How can a small helical protein cover an oily surface while satisfying the charged side chains around it? That is the problem posed by this site on an SCP domain-containing protein from stony corals (Scleractinia), where leucines and phenylalanines lie among lysines, arginines and an aspartate.

Target sequence: MGGILWTISLLAVFTLANGQNYGTYGDITPFEVQGLLYHNLHRKVHETPDLRLDHELSLQAARYAQQIAQRLSVKHSPISSRPGQAENIFLRCKAFSTGVSAFEAVREWYSTVCHWDFDKPIPVNEKGKPFGKIVWRTNQQLGIGRANFPVDKFNCTAVVARYRPYLNQQNYIENVPKGKFVPTGCRYINAVDNDQFIVNPEPGDGCQKISGFKGQMLHESSSCTIKKLFAIFGASVRRGKQGFSVVL

The starting minibinder has 72 residues and meets the target with two helices.

Starting sequence: MSLKEEYEKVKDELQDAFSRFLIKLESFLFDDKDGEDDEKKIKKLEEMLKRVLRLYRKYKKLKKLVEEEEKK

This is the structural model for those sequences.
Amino acid sequence: MGGILWTISLLAVFTLANGQNYGTYGDITPFEVQGLLYHNLHRKVHETPDLRLDHELSLQAARYAQQIAQRLSVKHSPISSRPGQAENIFLRCKAFSTGVSAFEAVREWYSTVCHWDFDKPIPVNEKGKPFGKIVWRTNQQLGIGRANFPVDKFNCTAVVARYRPYLNQQNYIENVPKGKFVPTGCRYINAVDNDQFIVNPEPGDGCQKISGFKGQMLHESSSCTIKKLFAIFGASVRRGKQGFSVVL
Amino acid sequence: MSLKEEYEKVKDELQDAFSRFLIKLESFLFDDKDGEDDEKKIKKLEEMLKRVLRLYRKYKKLKKLVEEEEKK
């Protein structure tokens, strides 16, 4: 009996002390709070209402991140497994890693605003969709979770964000406003990550060799197909000095 | 299983196979240490790539067939 009253009292104090739209139950983490704050910073710029954290949605996001880790398969969950939810995924693999902060994940998803055409209010291609999900007007709740896992010499982290209710999915005009966004910031955001588009399609060069590394089998038969697969699945890949990252 | 259901299943399998291949390829490309047998790693990558290419060909065939069925 005393444990229940004590738990309720702690939750009440936590809620009052933070003055935020957090859940009143469960163990909200610093990672979730950071994710919420950075989402809402961007939503203020685009003039869409603040999200509220939903810890159960965060547990769902973390569970899917664990499935990515177990299967080594970086793809969106089936829509049927997340009815009424949008989803963002960030993978980072590094040889020397202290983990992935929610800020890093949100920054990478938001950077895809550079693939958005506000004059036609559509994403230029699938690569712009992560930004759209951050600022989507109908979404009210955020869940965010992560899983860490090794791949060979890398320490990898998968971060999953989920949003609900994800409504009116073809109405970009109402759901993804430009707000106060300034395109010149887009160039600044991407300046350090020039390698992130090493596999992006280029006009007149639809088929590039994946060659000059240790495996000659990748030299001739597959570079065109691999480039097409990046476009089909909307995967953005960046390479850095110590590893790589994937944004979906 | 309908044609569209088979198409969606193969599309999902292709994305899964491609994602796994991509992760292993990126790991191989950034490994600056040749302590492991590079020939073994390359053989594994070749096996993964062959599966990706088979699924891609099947995907393209099914996509065309689904598009033809939907025109009717």

Every structure here, and every gain, loss or tie in binding, is a computational estimate rather than a measurement. Each design mutates the baseline, the best binder so far, and is compared with it.

## Design 1

Does the binder bind the target better with L22->E + L29->P?

Result: No, it is predicted to bind worse. In the baseline's first helix, L22 rests against target F230 and V237, while L29 grazes target F213 and R239. The variant cannot be placed reliably. A charge in an oily patch or a helix-breaking proline could each be responsible.

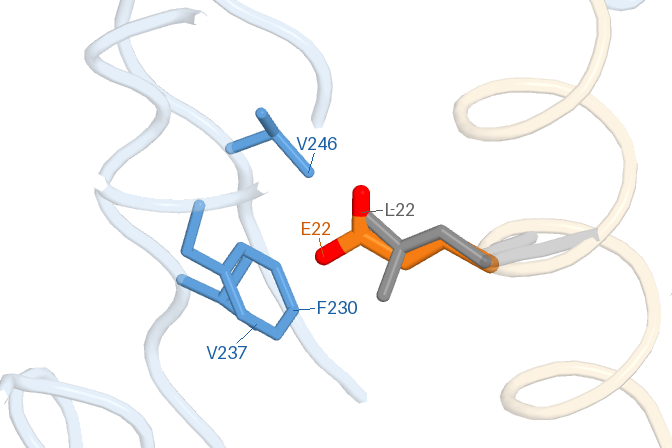
L22->E beside target F230, V237 and V246, with the old side chain gray, the new one orange and target residues blue. Throughout, dashed lines are the polar contacts of just the one model drawn; some don't hold up in repeat predictions, and the text doesn't count them.

## Design 2

Does L25->P + L29->D weaken or strengthen association with the target?

Result: It weakens the modelled association. Both first-helix leucines make only light contact, L25 with target I210 and L218, and L29 with target F213 and R239. The new arrangement is uncertain, but proline lacks the amide hydrogen that helps hold a helix together, so the damage may be structural.

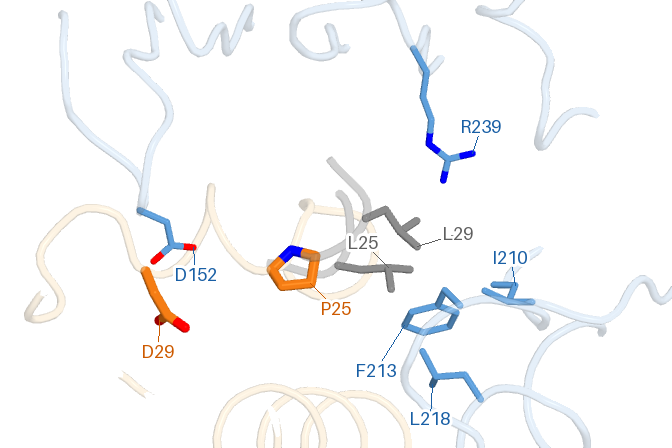
L25->P + L29->D near target I210, F213, L218 and R239.

## Design 3

What happens to binding when the binder carries Q15->A + D16->L?

Result: Binding is expected to deteriorate. Binder Q15 lies against target K75 and F233, and binder D16 forms a hydrogen bond with target S73 and a salt bridge with K75. No dependable complex emerges, but alanine has less reach, and leucine's side chain can form neither polar bond.

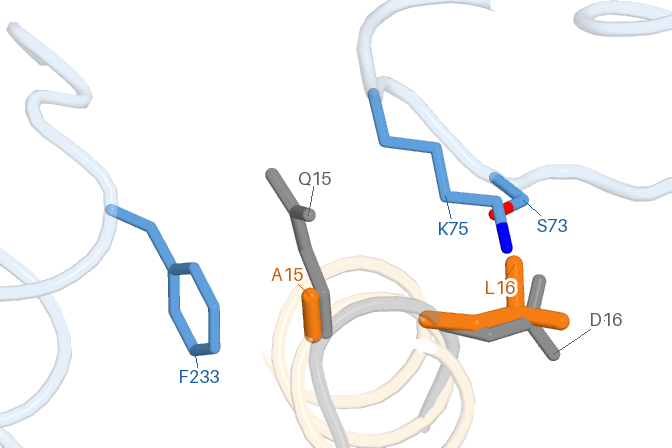
Q15->A + D16->L with target S73, K75 and F233.

## Design 4

Is binding diminished in the D32->V variant?

Result: No; predicted binding is enhanced. Aspartate at this first-helix position has no stable partner, whereas valine meets target F213. Elsewhere, binder D16 adds packing against target K75, while binder F28 and F30 lose target K214 and G243, respectively. A nonpolar group probably suits this neighborhood better than a charge. This design becomes the baseline.

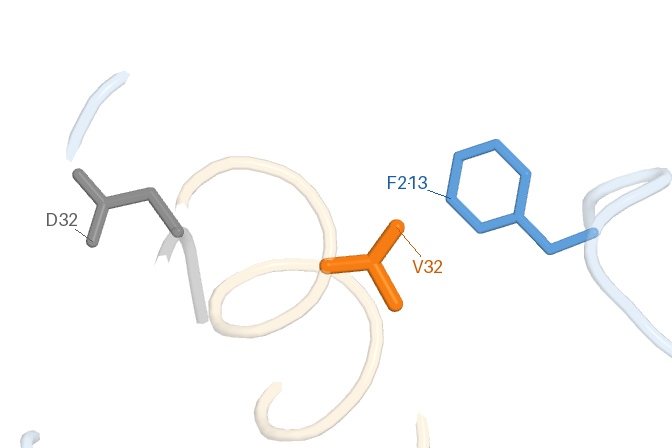
D32->V beside target F213.

## Design 5

Does the binder bind better with F30->I + L45->F?

Result: No, computed binding is worse. Binder F30 spans target A95, K153, F154 and Q242, of which isoleucine keeps only F154. On the second helix, position 45 trades target M217 for F213. Losing the broad ring at 30 is a plausible cause, though neither mutation is tested alone.

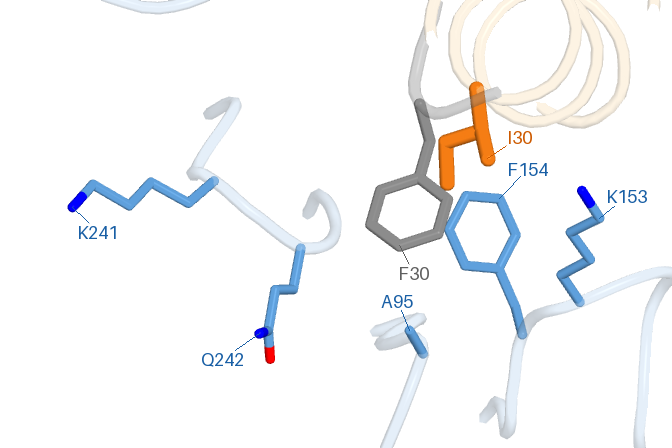
F30->I among target A95, K153, F154 and Q242.

## Design 6

Does R20->K + F21->V weaken or strengthen the association?

Result: It greatly weakens the predicted association. Binder R20 hydrogen-bonds to the backbone of target R71 and leans on L72, while binder F21 covers target I226. Both replacements are shorter and may fail to reach, although the variant's placement is too uncertain to tell.

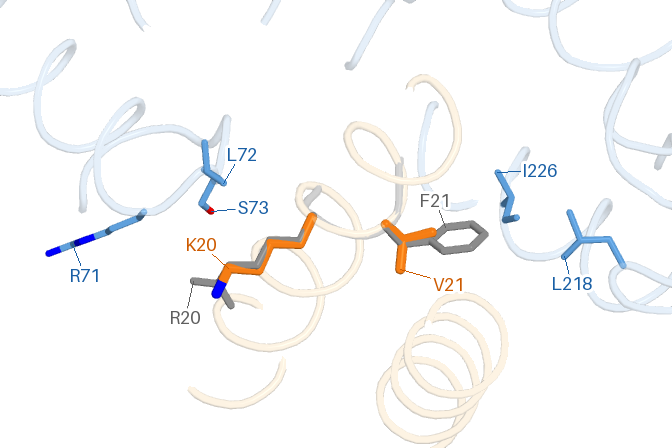
R20->K + F21->V with target R71, L72 and I226.

## Design 7

What happens to binding with K24->R + V32->M?

Result: Binding is expected to stay about level. Arginine preserves lysine's salt bridge to target D152. Methionine gives up valine's contact with target F213 and only brushes G212, which suggests that the earlier gain at 32 owes something to removing aspartate. The baseline keeps K24 and V32.

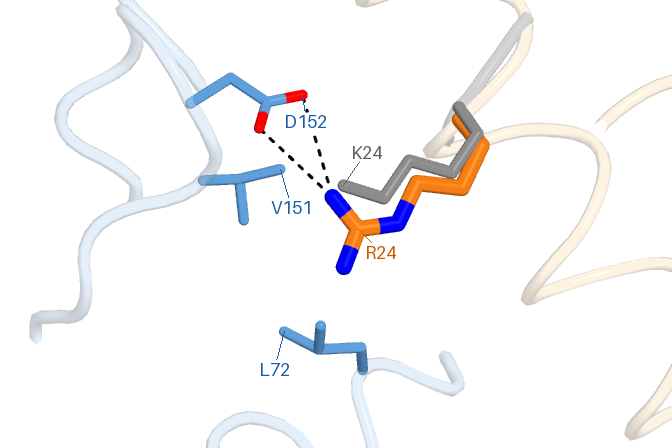
K24->R near target L72, V151 and D152.

## Design 8

Is binding diminished in the I23->Q + L49->F variant?

Result: Yes, predicted binding is sharply diminished. Binder I23 nestles among target L72, L91, V151 and F244, and second-helix L49 meets target L218. The variant has no trustworthy docked position. Burying a polar amide in that oily cluster is probably costly, and phenylalanine may crowd its neighbors.

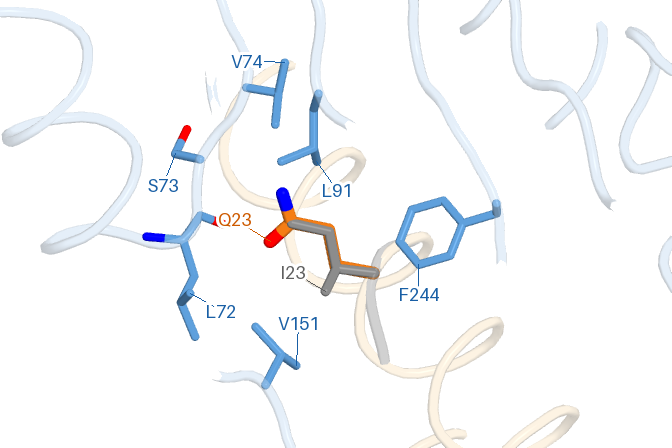
I23->Q among target L72, L91, V151 and F244.

## Design 9

Does the binder bind better with Y59->V?

Result: No, modelled binding is worse. Tyrosine reaches from the second helix to target I232, while valine finds no lasting partner. Binder F21 also loses target I226. Since this mutation stands alone, it suggests that a long side chain at 59 helps seat the binder.

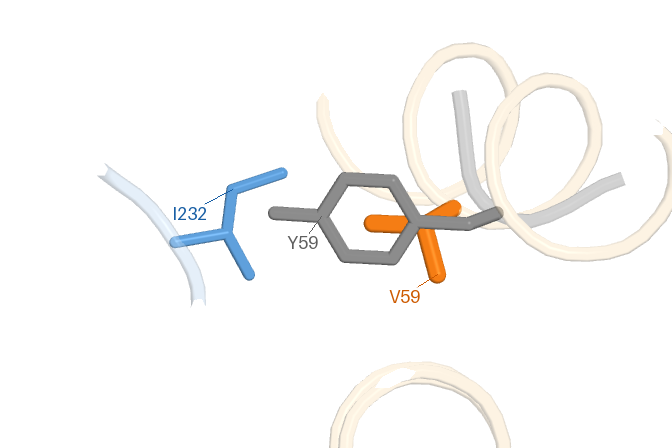
Y59->V beside target I232.

## Design 10

Does E26->K + V32->S weaken or strengthen the association?

Result: It weakens the computed association severely. Binder E26 forms a salt bridge with target R239 and lies against F244, while binder V32 touches target F213. The new contacts cannot be read with confidence. Lysine would turn attraction to the arginine into repulsion, and serine offers little nonpolar surface.

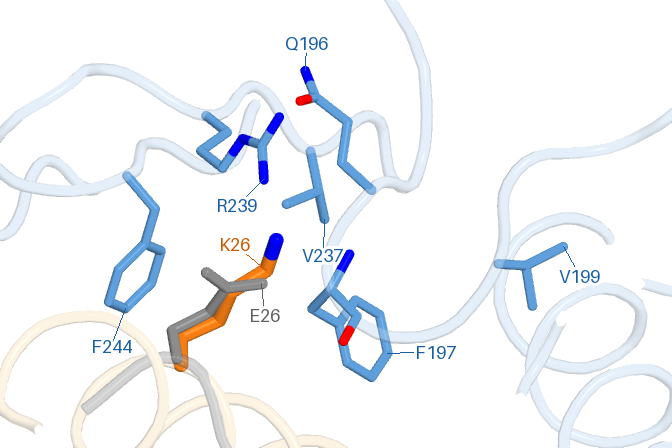
E26->K near target V237, R239 and F244.

## Design 11

What happens to binding when the binder carries D16->E + S27->R?

Result: Binding is predicted to deteriorate steeply. Binder D16 bonds to target S73 and K75, and binder S27 hydrogen-bonds to target D152. The new charges look compatible, yet no convincing complex forms in the model. Both replacements are longer, so geometry may be the obstacle.

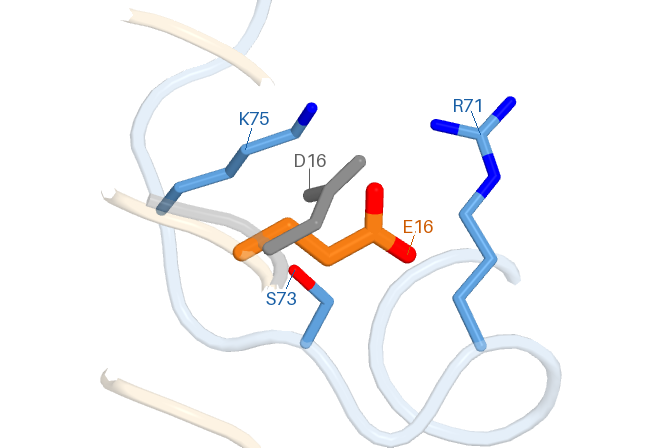
D16->E with target R71, S73 and K75.

## Design 12

Is binding diminished in the R20->P + E36->L variant?

Result: Yes, modelled binding is diminished. Proline still touches target L72 but loses arginine's hydrogen bond to the R71 backbone. In the binder's loop, leucine only skims target K153, where glutamate makes a salt bridge. These losses, perhaps with helix strain, seem to outweigh new packing between binder K24 and target V151.

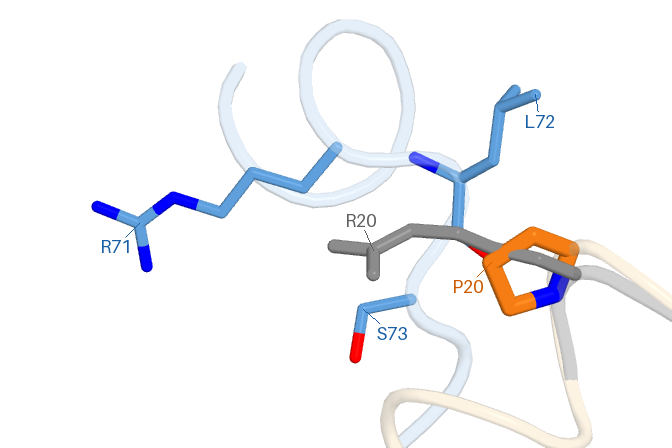
R20->P beside target R71, L72 and S73.

## Design 13

Does the binder bind better with D16->Y + K33->I?

Result: No, it is predicted to bind far worse. Binder D16 engages target S73 and K75, whereas binder K33 hardly reaches target G240. The variant's position is unresolved. Replacing a small acid with a bulky neutral ring is the likelier problem, though the pairing prevents a firm verdict.

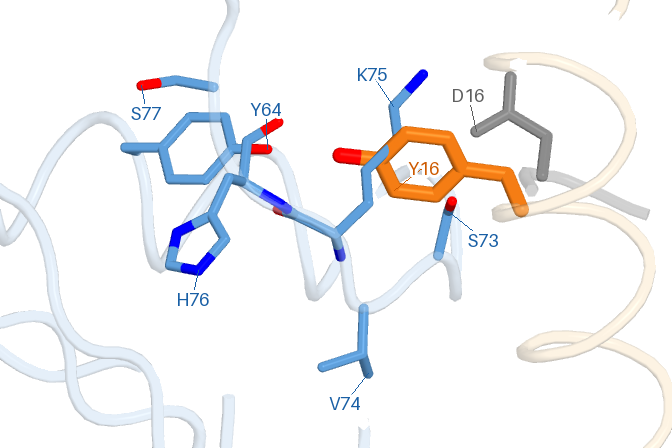
D16->Y near target S73, V74 and K75.

## Design 14

Does F18->L + L49->F weaken or strengthen the association?

Result: It is expected to weaken it greatly. Binder F18 spreads across I226, L229, F230 and F233 on a target helix, and binder L49 meets target L218. No reliable fit is found. Leucine may underfill the ring's space, but L49->F also appears in design 8 and could contribute to both losses.

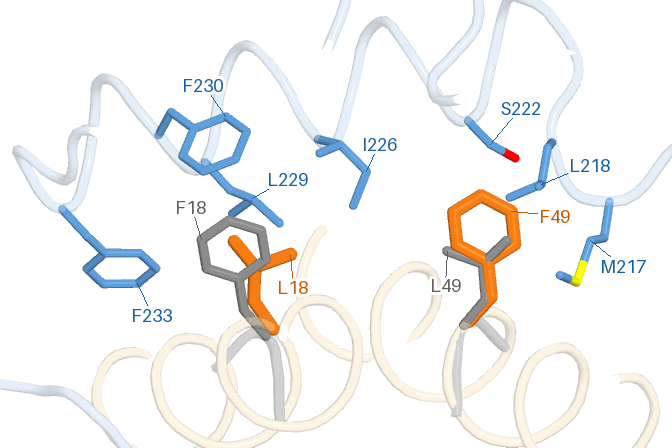
F18->L + L49->F with target L218, I226, L229, F230 and F233.

## Design 15

What happens to binding with L22->S + L25->F?

Result: Computed binding deteriorates. Serine loses leucine's hold on target F230 and V237, while phenylalanine firms up a faint contact with target I210 and L218. Other contacts shift too: binder Y56 gains target I232, and binder F21 loses target I226. A polar group facing the oily patch may cost more than the added packing returns.

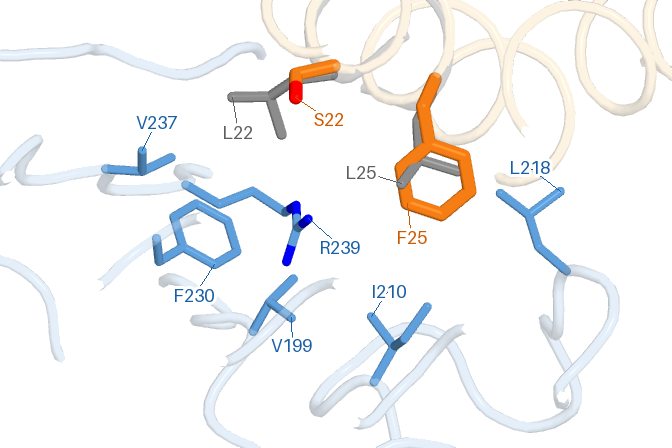
L22->S + L25->F near target I210, L218, F230 and V237.

## Design 16

Is binding diminished in the L14->Y + F30->V variant?

Result: Yes, predicted binding is greatly diminished. Binder L14 sits against target L229 and F233, and binder F30 covers the patch around target F154. Where the variant settles is unclear. Tyrosine may be too bulky at 14, and valine too small at 30.

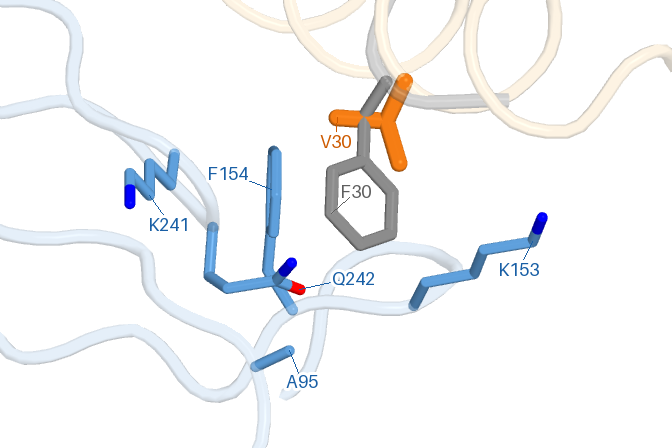
F30->V among target A95, K153, F154 and Q242.

## Design 17

Does the binder bind better with D37->A + I42->E?

Result: Yes, it is predicted to bind better. Loop position 37 has no persistent target contact before or after. On the second helix, the baseline's I42 also lacks one, while glutamate lightly touches target K214, G215 and Q216. Binder R20 gains packing on target R71 and S73, though binder F18 and I23 each lose some. Attraction to the lysine may help, but the contacts do not clearly explain the gain. Both mutations enter the baseline.

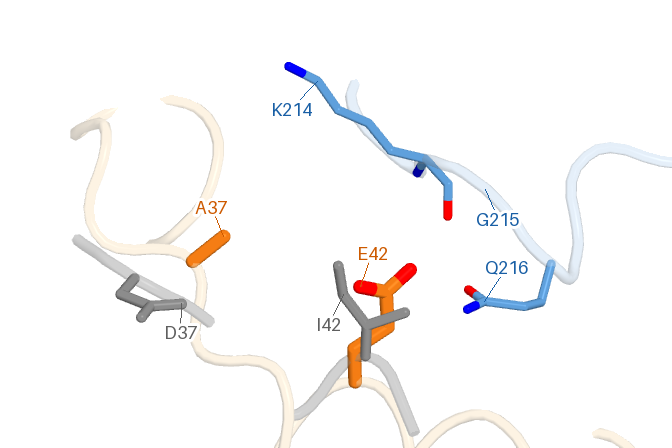
D37->A + I42->E with target K214, G215 and Q216.

## Design 18

Does L22->A + F30->Y weaken or strengthen the association?

Result: It strengthens the modelled association. Alanine keeps leucine's contact with target F230 but gives up V237 and V246. Tyrosine retains the ring's packing on target F154, G243 and F244 and adds hydrogen bonds to the backbone of G240 and G243. Binder F18 and L25 also gain target I226. The hydroxyl may anchor the ring while alanine lets the helix settle, but their effects cannot be separated. Both are kept.

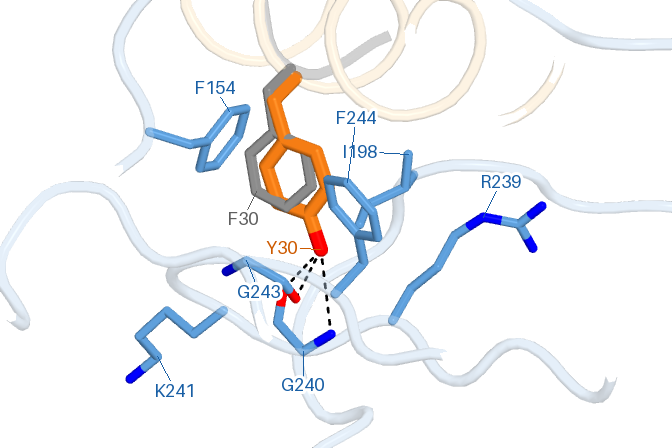
F30->Y among target F154, G240, G243 and F244.

## What this target wants

The best design carries L22->A + F30->Y + D32->V + D37->A + I42->E. It has a confidently modelled interface and is predicted to bind far better than the start.

Final sequence: MSLKEEYEKVKDELQDAFSRFAIKLESFLYDVKDGEADEKKEKKLEEMLKRVLRLYRKYKKLKKLVEEEEKK

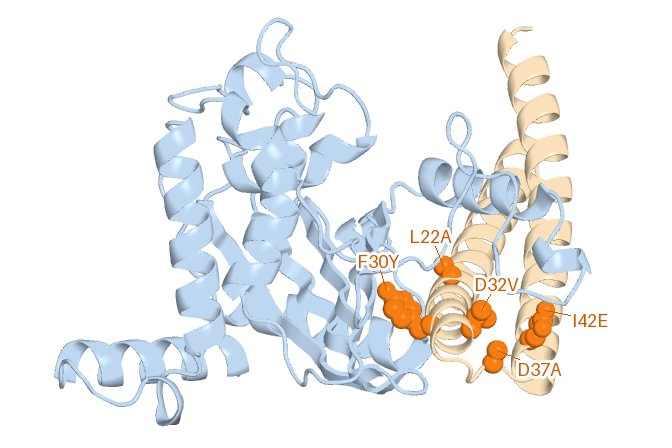
The final complex, with the target pale blue, the binder pale orange and side chains that differ from the start as orange spheres.

The predictions favor a first helix with a nonpolar face: L14, F18 and F21 against the target stretch from I226 to F233, and I23 in the cluster around target L91. Binder position 22 can be as small as alanine, 30 does best with an aromatic ring that also hydrogen-bonds, and 32 suits valine or methionine. The second helix adds packing through L45, L49, L53 and Y56, with E42 bonding to the backbone of target K214 and G215. Tyrosine is favored over valine at binder position 59, although its contact is absent from the final model.

Around this core, the favored binder matches polar partners: D16 with target S73 and K75, R20 with the backbone of target R71, K24 and S27 with target D152, E26 with target R239, and D31, D34 and E36 with target K153. Most of the evidence comes from paired mutations, but the predictions argue against prolines in the first helix, polar groups at 22 or 23, smaller replacements for the aromatic rings, phenylalanine at 49, charge reversal at 26, and replacing D16, even with glutamate.